# Mutations in a minibinder against a DUF4440 domain-containing protein

The target is a DUF4440 domain-containing protein from Actinomycetes.

Target sequence: MQTPTMSTPRPSSPRPRLHQPDRDAQADEAVRQLVEHLQVGLDRGDADHYDRQFAADVLWGSPYGMTLTGFELLNSIHRAQLARPTVARSRYEPVQTLMPTPDVVITHVRRRALPDADGTEPTGFSEMAMYVLVRRDGQWWLAAGQNTPIANQP

Starting binder sequence: MTADELIDRLAEHGDDIDPDDVLEFVIAHKEDLEEDGVDFSDRDDLKELLQRMAEAAGAFTEEDIQEVLDALQQ

All structures and outcomes here are computed predictions, not experimental measurements.

Round 1. Q: What does R9V do in the binder's first helix? A: The variant is predicted to bind far more weakly. Arg9 only grazes target Tyr64 and Met66, yet with valine the binder has no reliable placement. Such slight contacts do not explain the loss.

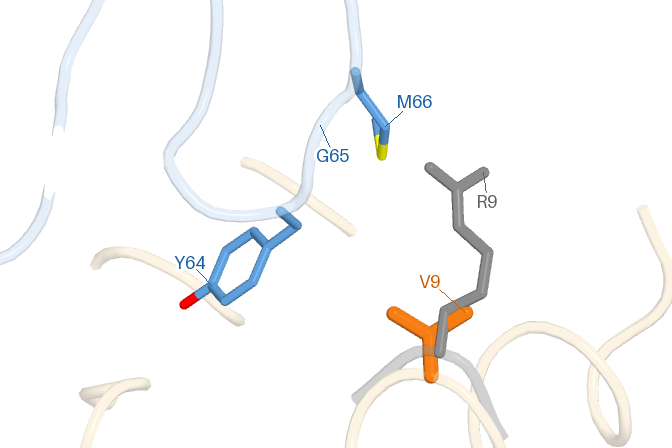
R9V overlaid on the earlier pose, with the old side chain gray, the new one orange, and target Tyr64, Gly65 and Met66 blue. Dashes in these pictures mark polar contacts in a single prediction; some don't hold up in repeat predictions, and the text doesn't count them.

Round 2. Q: How does F25Y, in helix 2, fare? A: Predicted binding is essentially unchanged, so the start remains the running best. Phe25 rests against target Tyr64 and Met66, while tyrosine keeps only Met66. Its added hydroxyl finds no steady partner on the target.

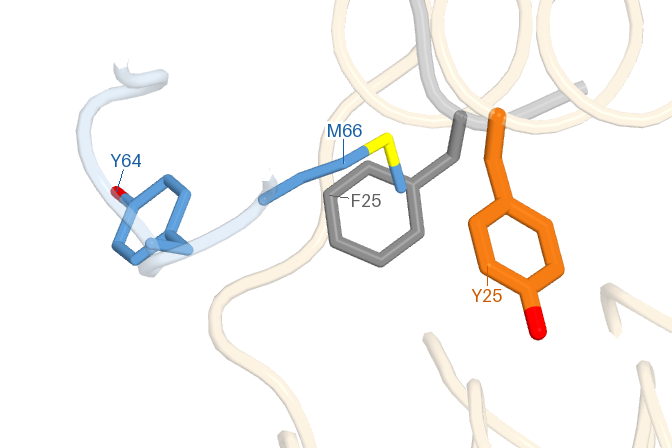
F25Y beside target Tyr64 and Met66.

Round 3. Q: What follows from D20Y+E24Q+A71D, spanning helices 2 and 4? A: The combination is computed to be strongly unfavorable. Originally, binder Asp20 forms a salt bridge with target Arg84, Glu24 lies against target Leu68 and Ile77, and Ala71 meets target Ala80. The variant cannot be placed reliably, and no single mutation can be blamed.

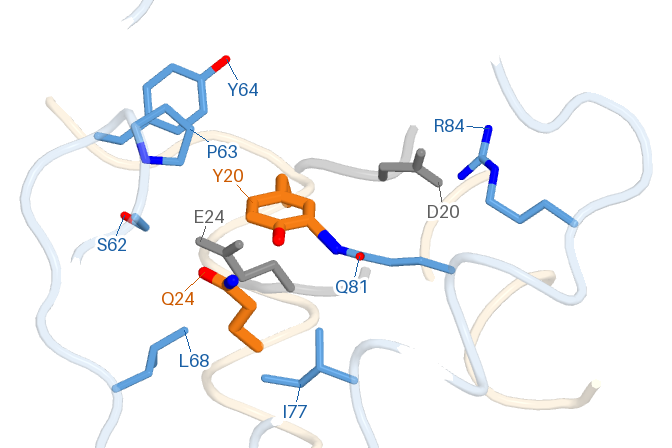
E24Q and D20Y with target residues including Leu68, Ile77, Gln81 and Arg84.

Round 4. Q: What happens when R9W puts a large aromatic ring in helix 1? A: Predicted binding is much weaker. Arginine's glancing contact with target Tyr64 and Met66 gives way to an uncertain pose. Since valine also fares badly, this position may need a polar or charged side chain, perhaps for the binder's own fold.

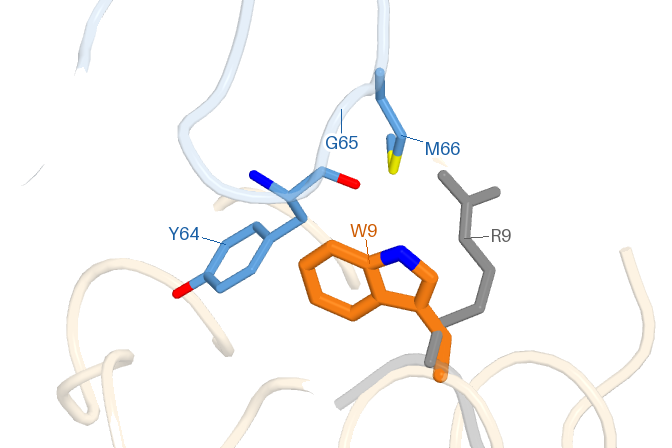
R9W overlaid on the earlier pose, near target Tyr64, Gly65 and Met66.

Round 5. Q: What is the effect of H29N in helix 2? A: The variant is predicted to bind more tightly and becomes the running best. His29 leans on target Met66, whereas the smaller asparagine makes no lasting target contact. That contact appears dispensable, though its loss does not explain the gain.

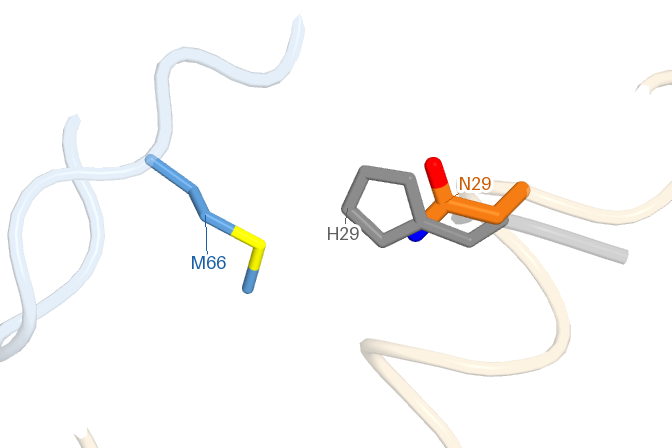
H29N near target Met66.

Round 6. Q: With Asn29 carried forward, how does D20Y fare alone? A: It is computed to be strongly unfavorable. Binder Asp20 touches target Gln81, makes a backbone hydrogen bond to it, and pairs with target Arg84. Tyrosine leaves no dependable pose, plausibly because a neutral ring cannot replace the charge pair.

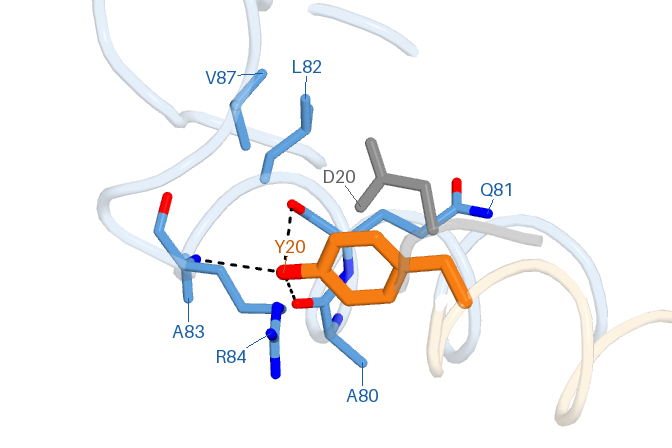
D20Y with target residues including Ala80, Gln81 and Arg84.

Round 7. Q: What does D20G+E67F+Q74R do across helix 2, helix 4 and the binder's tail? A: The variant is predicted to bind far more weakly, and its placement is uncertain. Binder Asp20 and Glu67 both form salt bridges with target Arg84, while Gln74 only brushes target Ala83. Removing both acids is a likely cause, although the mutations are not separated.

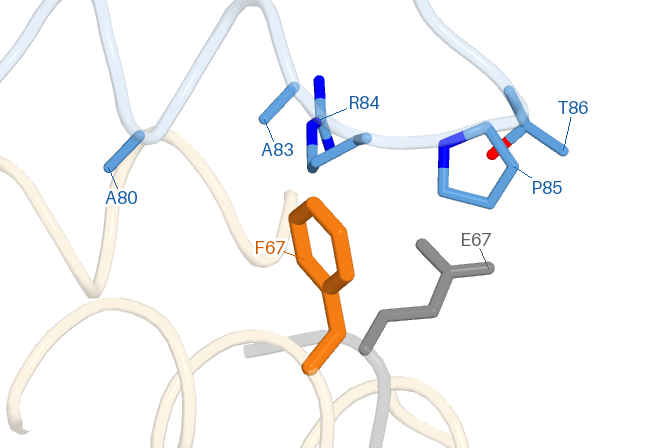
E67F with target residues including Arg84, Pro85 and Thr86.

Round 8. Q: How does helix 2 respond to L23K+E24K+A28V? A: The set is computed to be highly unfavorable, with no trustworthy pose. Binder Leu23 sits against target Ala80, Gln81 and Arg84, Glu24 covers target Leu68 and Ile77, and Ala28 skims target Leu68 and Leu73. Two lysines may be ill suited to nonpolar surface near an arginine, but individual effects are unknown.

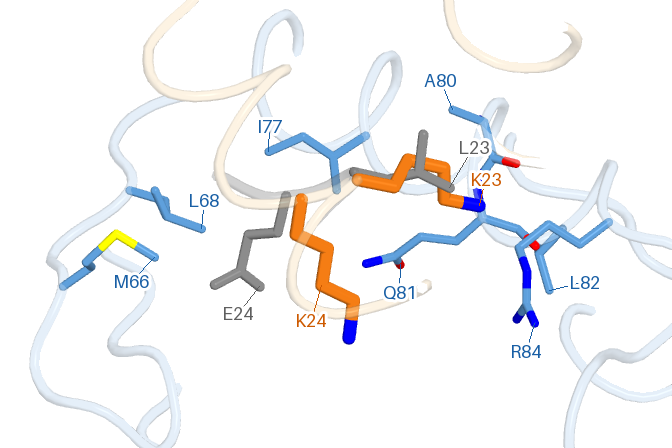
E24K and L23K overlaid on the earlier pose, near target Leu68, Ile77, Ala80 and Arg84.

Round 9. Q: What comes of D18P, in the loop before helix 2? A: The variant is predicted to bind more weakly. Asp18 has no persistent target contact here. Proline reaches target Gly124 and Phe125, but binder Glu67 loses a hydrogen bond to target Thr86. A stiffer loop may shift how the binder sits.

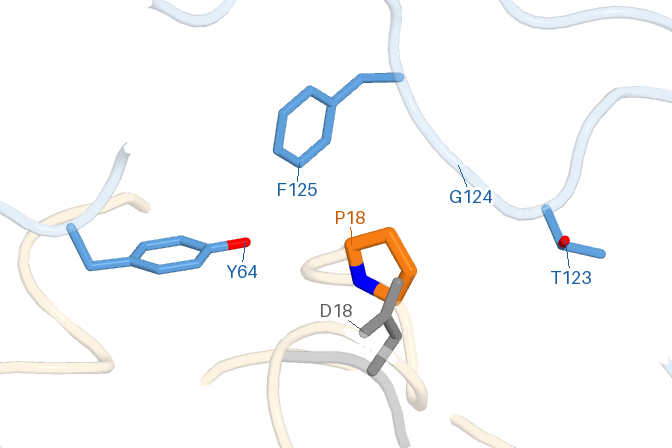
D18P with target Tyr64, Thr123, Gly124 and Phe125.

Round 10. Q: How do the nonpolar swaps L23I+F40L+I65V fare? A: Together they are computed to be favorable, and all three join the running best. Ile23 keeps leucine's contacts with target Ala80, Gln81 and Arg84, while binder positions 40 (a loop) and 65 (helix 4) stay off the interface. Binder Glu67 gains packing against target Arg84 and a hydrogen bond to target Thr86's backbone, as binder Ala71 leaves target Ala80. The helices may settle differently, but no single mutation earns the credit.

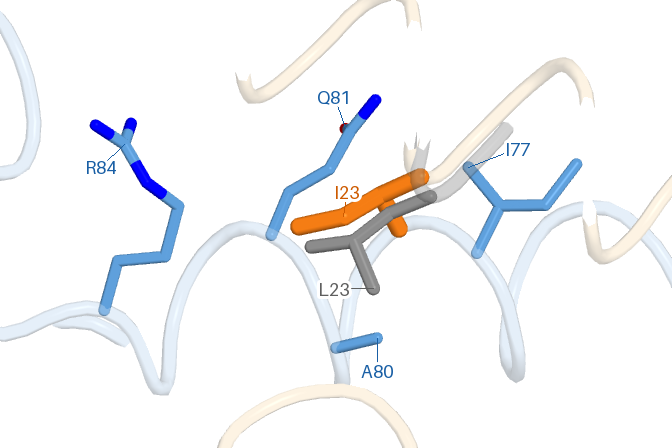
L23I with target Ile77, Ala80, Gln81 and Arg84.

Round 11. Q: What does D21M do in helix 2? A: The variant is predicted to bind far more tightly and becomes the running best. Methionine gives up aspartate's hydrogen bond to target Tyr64 but still lies against that residue. Binder Asp18 now touches and hydrogen-bonds to the same tyrosine, and binder Glu24 bonds to target Ser62, though binder Glu67 loses its bond to target Thr86's backbone. A flexible nonpolar chain probably suits the ring and lets nearby acids find partners.

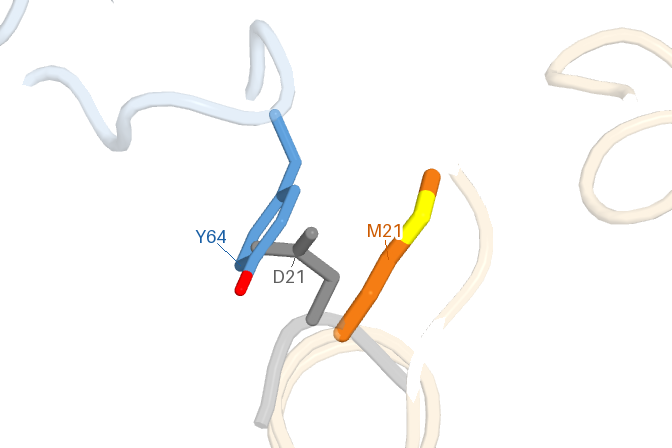
D21M beside target Tyr64.

Round 12. Q: With Met21 in place, what does E24Y do? A: It is computed to be unfavorable. Binder Glu24 hydrogen-bonds to target Ser62 and contacts target Tyr64, Met66, Leu68 and Ile77. Tyrosine keeps most of this packing but bonds to target Met66's backbone instead, and neither it nor binder Asp18 rests against target Tyr64. The new bond seems a poor exchange.

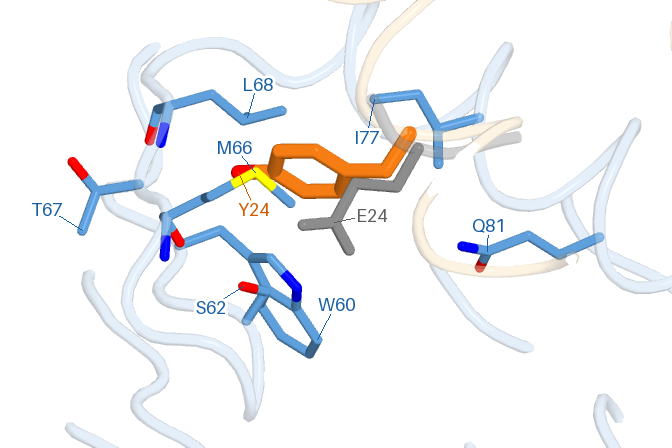
E24Y with target residues including Ser62, Met66, Leu68 and Ile77.

Round 13. Q: How does D20Y fare on the present running best? A: The variant is predicted to bind more weakly. This time Tyr20 finds a place against target Tyr64, Gln81 and Phe125, adding a hydrogen bond to that glutamine. However, the salt bridge to target Arg84 disappears, and binder Asp18 and Glu67 lose some packing. The added contacts apparently cannot compensate.

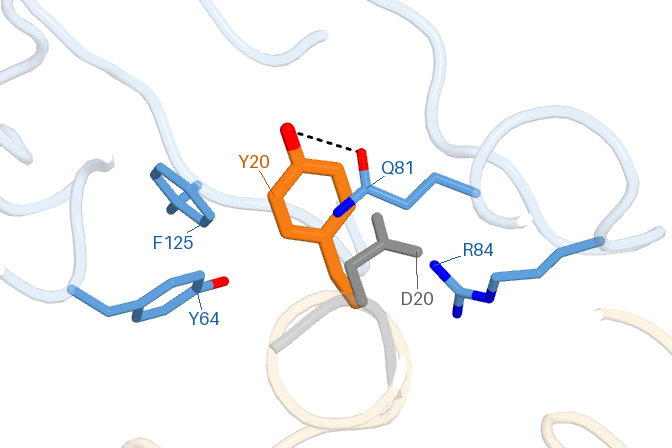
D20Y with target Tyr64, Gln81, Arg84 and Phe125.

Round 14. Q: What results from F25K in helix 2? A: Predicted binding is far weaker. Phe25 lies against target Met66, whereas the lysine variant has no convincing placement. Given that tyrosine is tolerated earlier, this nonpolar partner probably prefers a ring to a charge.

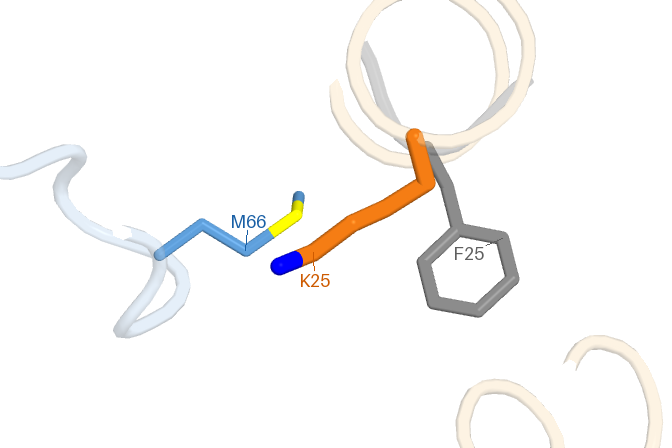
F25K overlaid on the earlier pose, beside target Met66.

Round 15. Q: What happens when E24L makes this helix 2 position nonpolar? A: The mutation is computed to be unfavorable. Leucine retains contact with target Tyr64, Met66, Leu68 and Ile77 but cannot hydrogen-bond to target Ser62. Binder Asp18 also loses its packing against target Tyr64. Covering the patch seems insufficient without glutamate's polar tip.

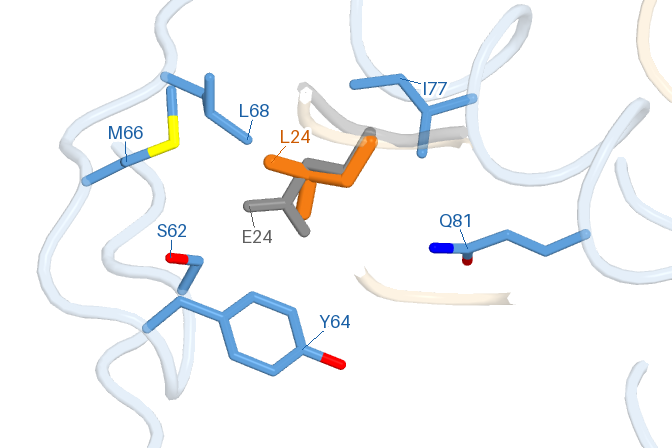
E24L with target residues including Ser62, Tyr64, Met66 and Leu68.

Round 16. Q: What does lengthening the loop's acid with D18E do? A: The computed effect is about neutral, and the running best keeps Asp18. Either acid touches and hydrogen-bonds to target Tyr64, suggesting that the loop accommodates both lengths.

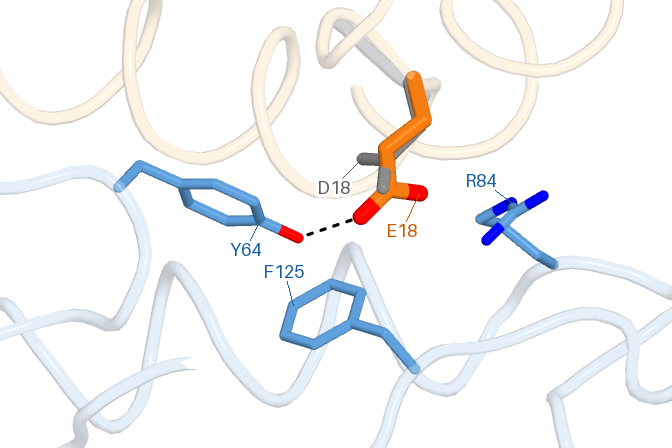
D18E with target Tyr64, Arg84 and Phe125.

Round 17. Q: How does E24N, a shorter and neutral polar replacement, fare? A: The variant is predicted to bind much more weakly. Asparagine still meets target Met66 and Ile77 but loses target Tyr64, Leu68 and the Ser62 hydrogen bond. Binder Asp18 also lets go of target Tyr64. Reach probably matters, since leucine and tyrosine cover more of the patch and cost less.

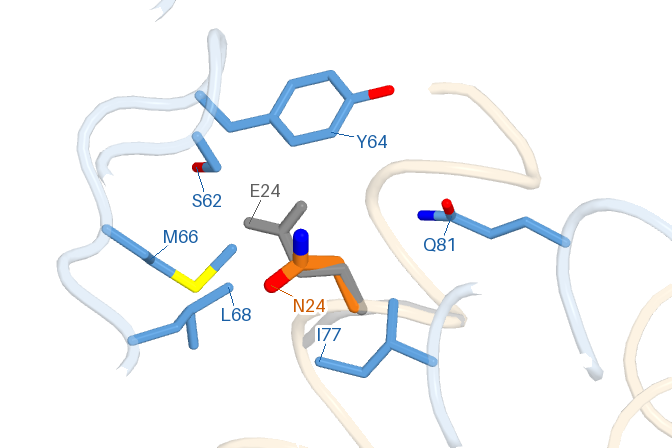
E24N with target residues including Ser62, Met66, Leu68 and Ile77.

Round 18. Q: What is the effect of E67Y in helix 4? A: It is computed to be unfavorable. Tyrosine trades glutamate's salt bridge with target Arg84 for a hydrogen bond and leaves target Pro85. Binder Pro19 and Ile23 also lose the arginine, while binder Gln74 exchanges target Ala83 for a bond to target Arg79's backbone. The acid may help hold the arginine against helix 2.

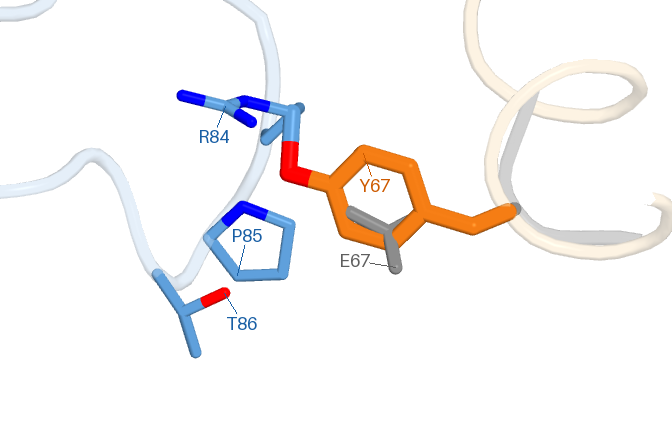
E67Y with target Arg84, Pro85 and Thr86.

The best design overall carries D21M+L23I+H29N+F40L+I65V and is predicted to bind far more tightly than the start, with a confidently modelled interface.

Final binder sequence: MTADELIDRLAEHGDDIDPDMVIEFVIANKEDLEEDGVDLSDRDDLKELLQRMAEAAGAFTEEDVQEVLDALQQ

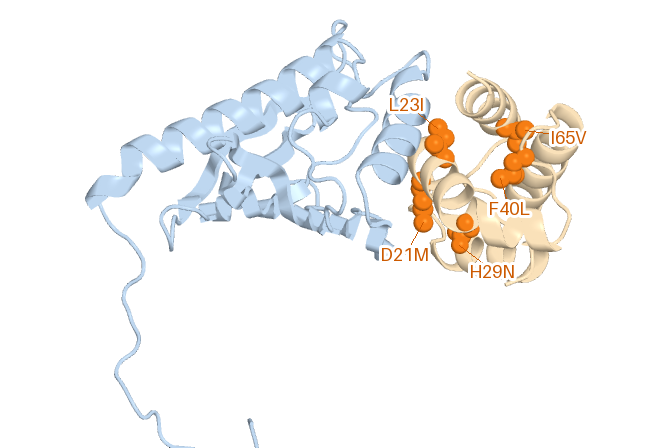
The whole final complex, with the target pale blue, the binder pale orange, and side chains that differ from the start as orange spheres.

The predictions favor an interface carried by binder helix 2, with support from the preceding loop and helix 4. Around target Arg84, they favor acids at binder positions 20 and 67, with nonpolar packing from binder Pro19 and Ile23. Binder Ile27, never varied, covers target Ser76 and Ile77.

Around target Tyr64 and Met66, they favor methionine at binder position 21, either acid at 18 and an aromatic ring at 25. Glutamate suits binder position 24, apparently because it spans the nonpolar patch and also reaches target Ser62. At binder position 29, asparagine is preferred to histidine.

The predictions argue against replacing the binder's salt-bridging acids with rings, shortening Glu24 or removing its polar tip, and placing lysine at 25, proline at 18, or valine or tryptophan at 9.